Student: The target is a bacterial 3-aminobutyryl-CoA ammonia lyase.

Target sequence: MVRESVLRYRMNKGHYAGGVVQPNIHLDIYGDVGTELCVLQDGDESLFASYENVEFLAPVYEGDYIEARGRIVKVGNSSRRCEFETYKVATPARRNGKPDAAESDVDVLDPPVLVARAVGTLVVKKPLQRGVQPSGVVKNRWD

Starting minibinder: SDVYLLYEDKKHKVYDDDTEKLVFSVDTNDKNAIWMLKVKDGYAYLYRIDGKTKTLIAKAPYKEH

Predicted complex (target, then binder):
């Protein structure tokens, strides 16, 4: 069973007042994370079918850097149950208690802040299941 | 027990993953909807998520395992 898919994004555009990013952005990203998990598990992009649980725990704003993580927690006959989490990993310094910081200053958050999570199910029909694929897609190429 | 949702033939269809039998389907042409599927107390429930609202679309008896 494949372990994890990780994607990182900068939130380049807010959707609402105060630069708040639309929370559905997490679900768009989880589509990509879940697709990669199924490519690695089955050699097929799957269909992203449905969620069991979706939680938006804190807002994300324009200029924030996020990290989305997913893993397959159950391999069914055709279903792949996945857990997803989004972390805010960096944020503009002016939004982090430093109103006099330079506009381009960004604080890295340690620990990162959990801002969303979900449980969803993707489907790969049996004729499309091609077995576990090579792990080269997710391999850290600098190690 | 696992159920899953597929969009086929202009319908949203819920299948039992173990038997691959259809549990129920809903006629819809909602291309951009986010779907939530839950199994609870002997039923499978299909919800549509519209921004901040969750709308029950259908439910049917579903025997786990």
């Amino acid at each position: 069973m494949v372990r994890e898919s990780v994607l990182r994004y900068r939130m380049n555009k807010g959707h609402y007042a105060g630069g708040v990013v639309q929370p559905n952005i997490h679900l768009d990203i989880y589509g990509d994370v879940g697709t990669e998990l199924c490519v690695l598990q089955d050699g097929d992009e799957s269909l992203f079918a449905s969620y069991e649980n979706v939680e938006f725990l804190a807002p994300v704003y324009e200029g924030d850097y996020i990290e989305a993580r997913g893993r397959i927690v159950k391999v069914g006959n055709s279903s792949r149950r996945c857990e997803f989490e989004t972390y805010k990993v960096a944020t503009p310094a002016r939004r982090n208690g430093k109103p006099d910081a330079a506009e381009s200053d960004v604080d890295v958050l340690d620990p990162p802040v959990l801002v969303a999570r979900a449980v969803g199910t993707l489907v790969v029909k049996k004729p499309l299941q091609r077995g576990v694929q090579p792990s080269g897609v997710v391999k850290n190429r600098w190690d | 027990s696992d159920v899953y949702l597929l969009y086929e033939d202009k319908k949203h269809k819920v299948y039992d993953d173990d038997t691959e039998k259809l549990v129920f389907s809903v006629d819809t042409n909602d291309k951009n909807a986010i779907w939530m599927l839950k199994v609870k107390d002997g039923y499978a429930y299909l919800y549509r998520i519209d921004g901040k609202t969750k709308t029950l679309i259908a439910k049917a008896p579903y025997k786990e395992h």

Tutor: Every structure and binding outcome here is a prediction, with no experimental measurement behind it.

Student: After the binder changes Val3Ser and Asp17Asn, does predicted binding go down?

Tutor: Yes, sharply, and no reliable bound structure emerges. Binder Val3 has no steady target contact, but Asp17 sits in a loop and hydrogen-bonds to the backbone of target Asn77, Ser78 and Ser79. A carboxylate accepts such bonds better than asparagine's neutral amide, so Asp17Asn is the likelier cause.

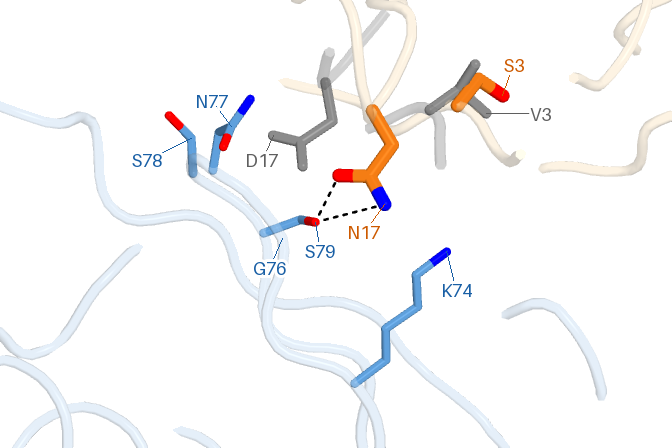
Asp17Asn and Val3Ser near target Asn77, Ser78 and Ser79, with old side chains gray, new ones orange and target residues blue. Only one of the repeated predictions is pictured each time, with dashes for its possible hydrogen bonds; the description keeps to bonds found in a majority of the models.

Student: Assume Tyr4Gln, Ile34Ala, Trp35Gln and Leu37Asp are introduced into the starting design. Is binding predicted to drop?

Tutor: Yes, steeply, with no dependable placement. In the starting binder, Tyr4 rests against target Ser78, Ser79 and Val123. On the binder's fourth strand, Ile34 meets target Leu27 and Tyr51, while Trp35 and Leu37 pair with that tyrosine's backbone. Smaller or more polar replacements probably strip away packing and unsettle the strand.

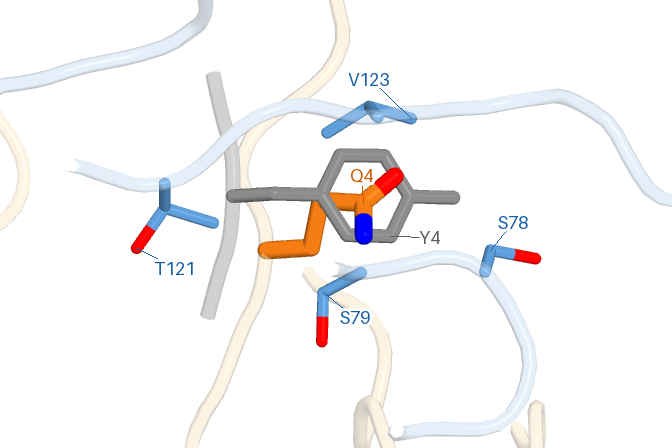
Tyr4Gln beside target Ser78, Ser79 and Val123.

Student: Can the variant with Tyr4Ser, Leu6Val, Trp35Met and Leu37Tyr out-bind the start?

Tutor: No, it is predicted to fall far short, without a convincing complex. Tyr4 and Leu6, on the binder's first strand, both cover target Val123, and Leu6 also reaches target Leu47. Shortening them may uncover this hydrophobic patch, though the fourth-strand changes could matter as much.

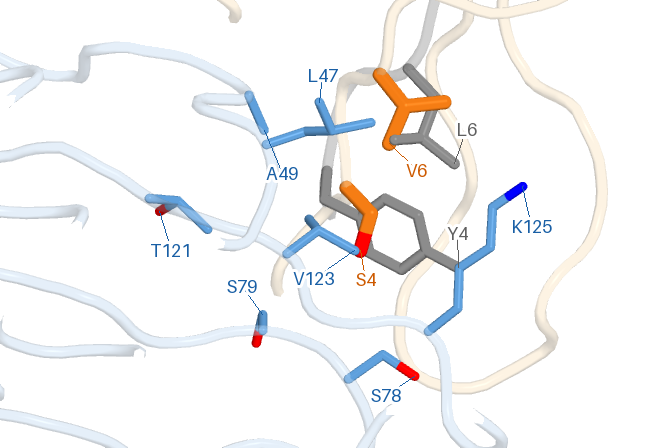
Tyr4Ser and Leu6Val near target Leu47, Ser79 and Val123.

Student: Quick check on Glu8Lys, Asp17Tyr, Ile34Val and Met36Val: gain, loss, or wash?

Tutor: A large predicted loss, leaving the binder's position uncertain. Glu8Lys turns the salt-bridge partner of target Lys125 into a like charge, and Asp17Tyr removes the loop's carboxylate. The valines shorten side chains that lie against target Tyr51. Any of these could contribute.

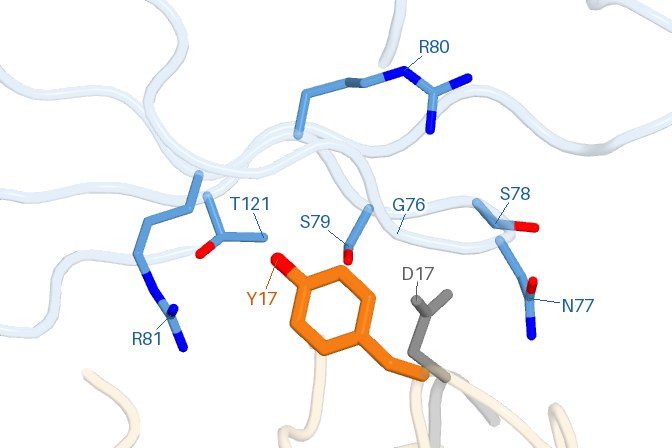
Asp17Tyr, laid onto the earlier design's pose, near target Asn77, Ser78 and Ser79.

Student: With Asp17Asn and Met36Arg, does predicted binding go down?

Tutor: Yes, a long way, and no trustworthy arrangement appears. Besides altering the loop again, this variant puts a charge where binder Met36 nestles against target Tyr51, Glu52 and Val54. Partly burying arginine may be costly, but its effect isn't isolated.

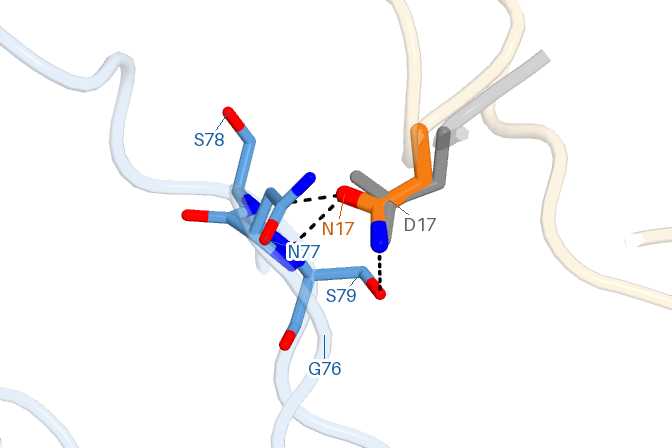
Asp17Asn beside target Gly76, Asn77, Ser78 and Ser79.

Student: Assume Lys10Gly, His12Leu, Lys38Asn and Ala44Val are introduced. Is binding predicted to drop?

Tutor: No, it's predicted to rise, and this variant becomes the current lead. Binder Lys38 only grazes target Glu52, whereas the shorter Asn38 hydrogen-bonds to its backbone. Binder Leu37 also gains packing against target Ser50. The other changed positions have no steady target contact before or after, so a better-fastened fourth strand is a plausible explanation, though unproven.

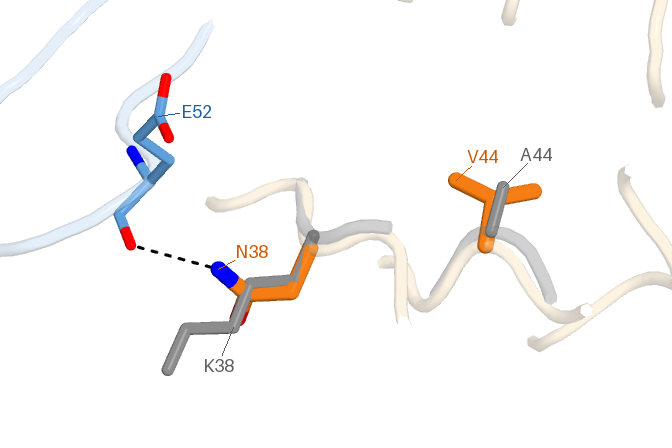
Lys38Asn and Ala44Val, shown with target Glu52.

Student: Can the variant with Val3Ile, Glu20Asp, Trp35Tyr and Lys54Ala out-bind the current lead?

Tutor: No, it falls far short in the prediction and finds no reliable fit. In the lead, binder Glu20 hydrogen-bonds to target Ser78, which aspartate may not reach. Trp35Tyr shrinks a ring on the strand paired with target Tyr51. Binder Val3 and Lys54 have little or no target contact to lose.

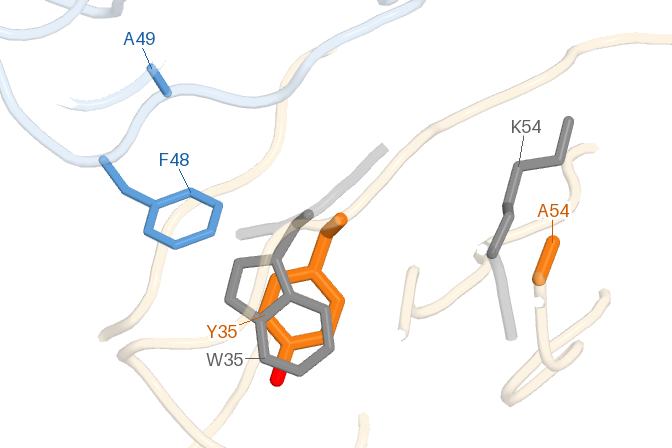
Trp35Tyr and Lys54Ala, shown with target Phe48 and Ala49.

Student: Tyr4Leu, Leu5Ile, Asp17His and Gly51Trp: gain, loss, or wash?

Tutor: A large computed loss, with the complex unresolved. Two packing residues on the binder's first strand change shape, and its Asp17 carboxylate disappears. Binder Gly51, whose backbone hydrogen-bonds to target Asn24, acquires a bulky ring that may distort its loop.

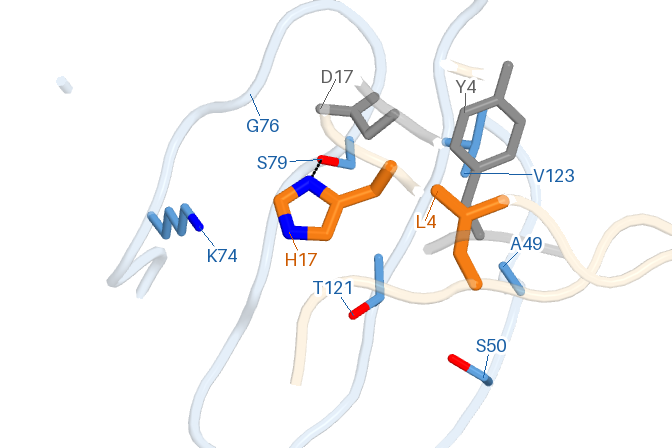
Asp17His and Tyr4Leu near target Gly76, Ser79 and Val123.

Student: After Tyr7Arg and Asp17Gly, does predicted binding go down?

Tutor: Yes, greatly, and the binder has no clear placement. Its Tyr7 only brushes target Leu47, while glycine removes the whole side chain that engages target Asn77 through Ser79. That again suggests the aspartate is an anchor.

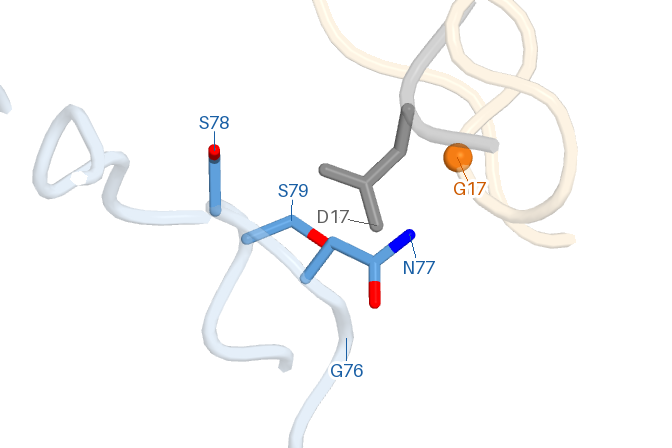
Asp17Gly beside target Asn77, Ser78 and Ser79.

Student: Suppose Val3Ile and Tyr43Asn are introduced. Is binding predicted to drop?

Tutor: No, it's predicted to rise, so both join the current lead. Binder position 3 still just skims target Thr121, and position 43 has no steady contact either way, so local contacts don't explain the gain. Elsewhere, binder Asp50 gains a hydrogen bond to target Asn24, while binder Tyr4 and Glu20 lose contacts with target Ser79 and Ser78, respectively.

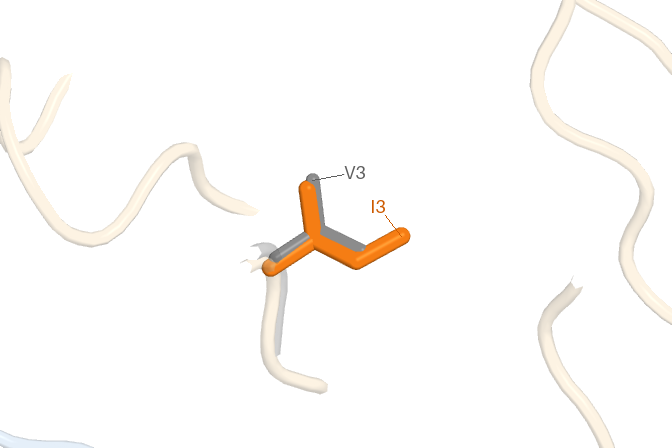
Val3Ile, with no target residue close enough to be drawn.

Student: Can the variant with Asp2Ile and Asp18Glu out-bind the current lead?

Tutor: No, it is expected to fall far short, with no credible bound structure. Isoleucine cannot keep binder Asp2's salt bridge to target Lys74. Binder Asp18 only lightly contacts target Asn77, but lengthening it might disturb the neighbouring anchor.

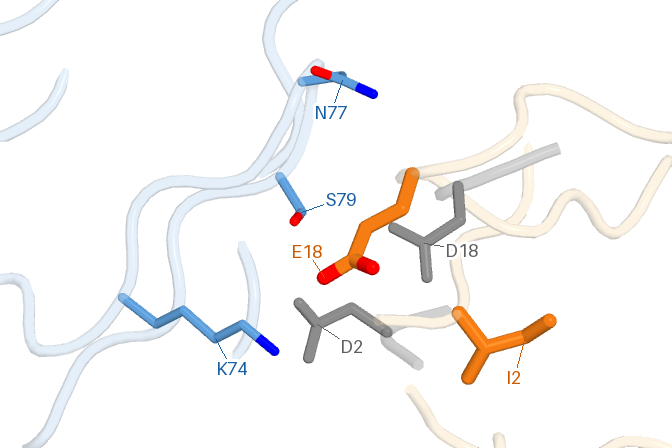
Asp18Glu and Asp2Ile near target Lys74, Asn77 and Ser79.

Student: Quick check on Tyr4Trp, Leu5Ile, Leu12Met and Trp35Phe: gain, loss, or wash?

Tutor: A large predicted loss. Binder Trp4 adds packing against target Ser79 and Met12 reaches target Phe48, while binder Ile5 and Phe35 keep their predecessors' contacts. However, binder Leu6 leaves target Val123, and Asp50 loses its bond to target Asn24. The added contacts may come at the expense of the fit elsewhere.

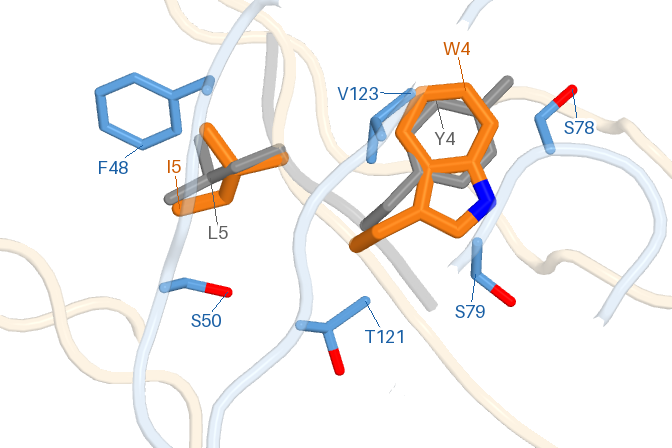
Tyr4Trp and Leu5Ile near target Phe48, Ser50, Ser79 and Val123.

Student: After Tyr4Ile, Leu5Ser, Tyr7Asp and Leu12Ile, does predicted binding go down?

Tutor: No, it goes up instead, and this becomes the current lead. Binder Ile4 stays against target Val123 and trades target Ser78 for Ser79. Binder Ser5 gives up leucine's packing against target Phe48 and Ser50 for a hydrogen bond to the backbone of target Ala49. Binder Asp7 and Ile12 make no steady contact, and Asp17 shifts some packing from target Gly76 to Ser78. Smaller side chains may seat the first strand better, though no single change can take the credit.

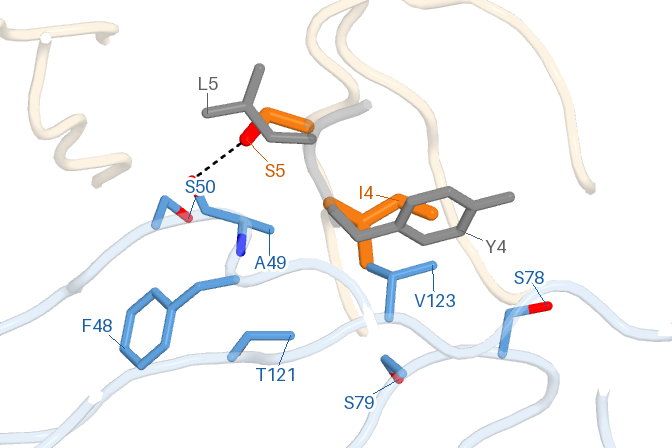
Tyr4Ile and Leu5Ser near target Ala49, Ser79 and Val123.

Student: Assume Ser5Gly, Asp17Ala, Asp18Phe and Asn38His are introduced. Is binding predicted to drop?

Tutor: Yes, severely, with no dependable complex. In the lead, binder Ser5, Asp17 and Asn38 all hydrogen-bond to target backbone, and Asp18 uses its own backbone to bond with target Asn77. Glycine and alanine have no polar side chain to offer, and histidine may not match asparagine's geometry.

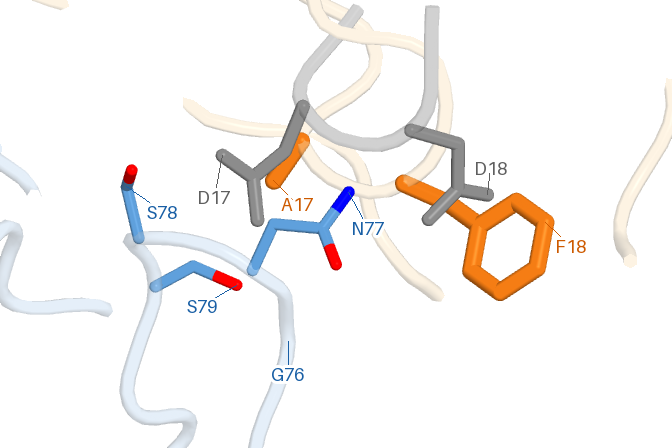
Asp17Ala and Asp18Phe beside target Asn77, Ser78 and Ser79.

Student: Can the variant with Asn38Lys and Gly51Met out-bind the current lead?

Tutor: No, it is predicted to fall far short, and its placement is uncertain. Restoring lysine probably forfeits the bond to target Glu52's backbone. Methionine may also restrict the binder loop that meets target Asn24, since glycine permits unusual backbone angles.

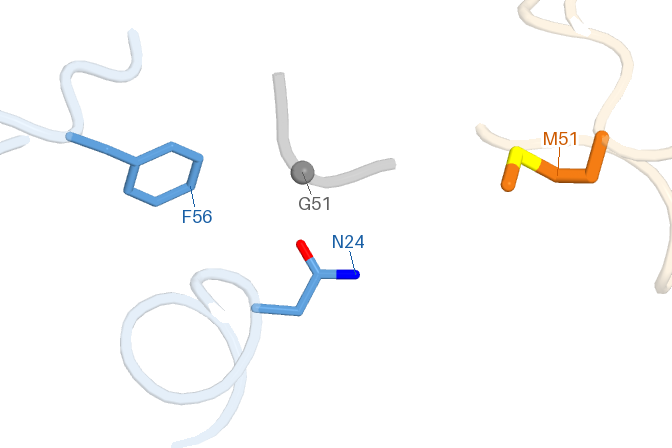
Gly51Met, laid onto the earlier design's pose, near target Asn24 and Phe56.

Student: Ile34Thr, Trp35Phe, Met36Ile and Lys52Glu: gain, loss, or wash?

Tutor: A large modelled loss. The fourth strand still holds target Tyr51, but its surrounding packing thins: binder position 34 loses target Leu27, position 35 loses target Ser50, and position 36 loses target Glu52, Asn53 and Val54. Lys52Glu gives up contact with target Phe56, and the bonds to target Asn24 vanish. Backbone pairing alone seems insufficient.

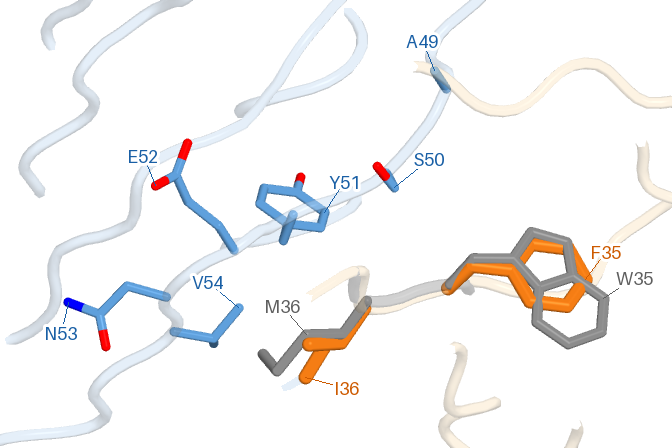
Met36Ile and Trp35Phe along target Ala49 through Val54.

Student: With Asp2Glu and Trp35Phe, does predicted binding go down?

Tutor: Yes, by a lot. Binder Glu2 keeps the salt bridge to target Lys74 and adds one to target Arg81. Binder Phe35 keeps its backbone pairing but no longer rests against target Ser50, and binder Asp50 and Lys52 lose target Asn24 and Phe56, respectively. Every variant replacing Trp35 fares badly, which casts suspicion on that change, although it never occurs alone.

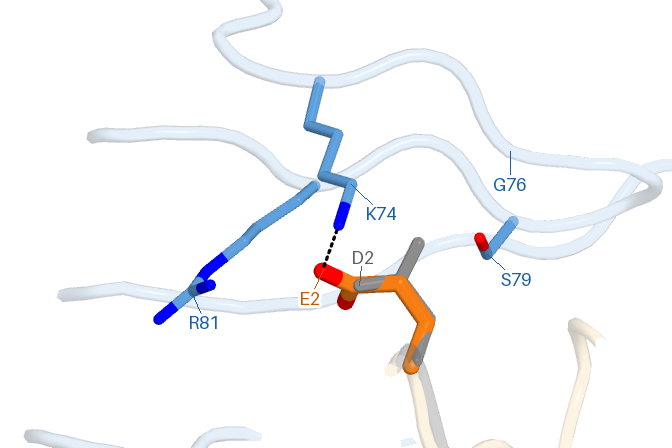
Asp2Glu near target Lys74 and Arg81.

Student: Assume Ile49Arg and Gly51Arg are introduced. Is binding predicted to drop?

Tutor: Yes, it's predicted to drop. Binder Ile49 has only glancing contacts, whereas Arg49 hydrogen-bonds to target Asn24 and lies against target Val54 and Phe56. Binder Arg51 bonds to target Tyr16. In exchange, binder positions 50 and 51 lose their bonds to target Asn24, and Lys52 leaves target Phe56. The long arginines apparently displace a more favorable arrangement.

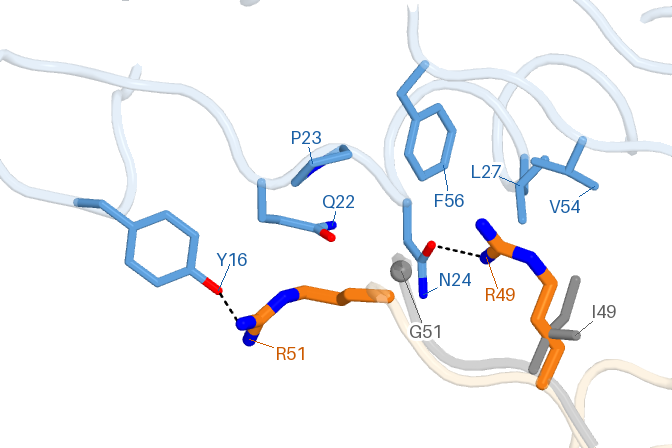
Ile49Arg and Gly51Arg near target Tyr16, Asn24, Val54 and Phe56.

Student: Which design comes out best overall?

Tutor: The one carrying Val3Ile, Tyr4Ile, Leu5Ser, Tyr7Asp, Lys10Gly, His12Ile, Lys38Asn, Tyr43Asn and Ala44Val. It is predicted to bind far better than the start, with a confidently modelled interface.

Its sequence: SDIISLDEDGKIKVYDDDTEKLVFSVDTNDKNAIWMLNVKDGNVYLYRIDGKTKTLIAKAPYKEH

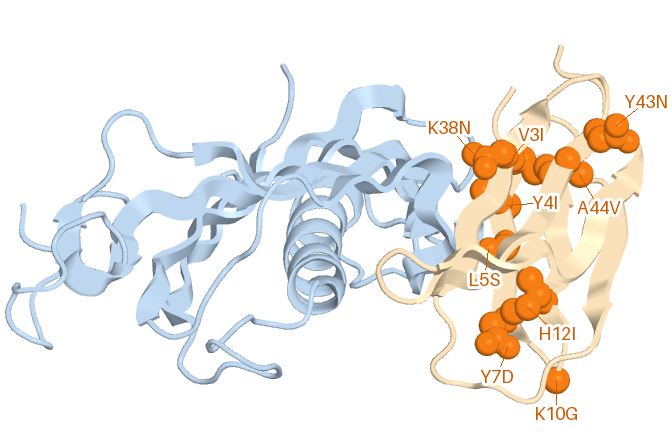
The whole final complex, with the target pale blue, the binder pale orange and side chains that differ from the start as orange spheres.

Student: So what does this target want from a binder?

Tutor: The predictions favor hydrogen bonds to its exposed backbone, supported by hydrophobic packing, though grouped changes make each preference an inference. Short polar side chains supply such bonds: binder Asp17 to target Asn77 through Ser79, binder Ser5 to target Ala49, and binder Asn38 to target Glu52.

For packing, they favor binder Ile4 and Leu6 over target Val123, and the substantial hydrophobic side chains of binder Ile34, Trp35, Met36 and Leu37 on the strand paired with target Tyr51. Acidic binder residues 2, 8 and 20 complement target Lys74, Lys125 and Lys126. Binder Asp50 and Gly51 hold target Asn24, with binder Lys52 against target Phe56.

The predictions argue against replacing binder Asp17 or Trp35, trimming the fourth strand's hydrophobic side chains, or enlarging Gly51. They also disfavor variants that add contacts while losing the existing bonds to target Asn24.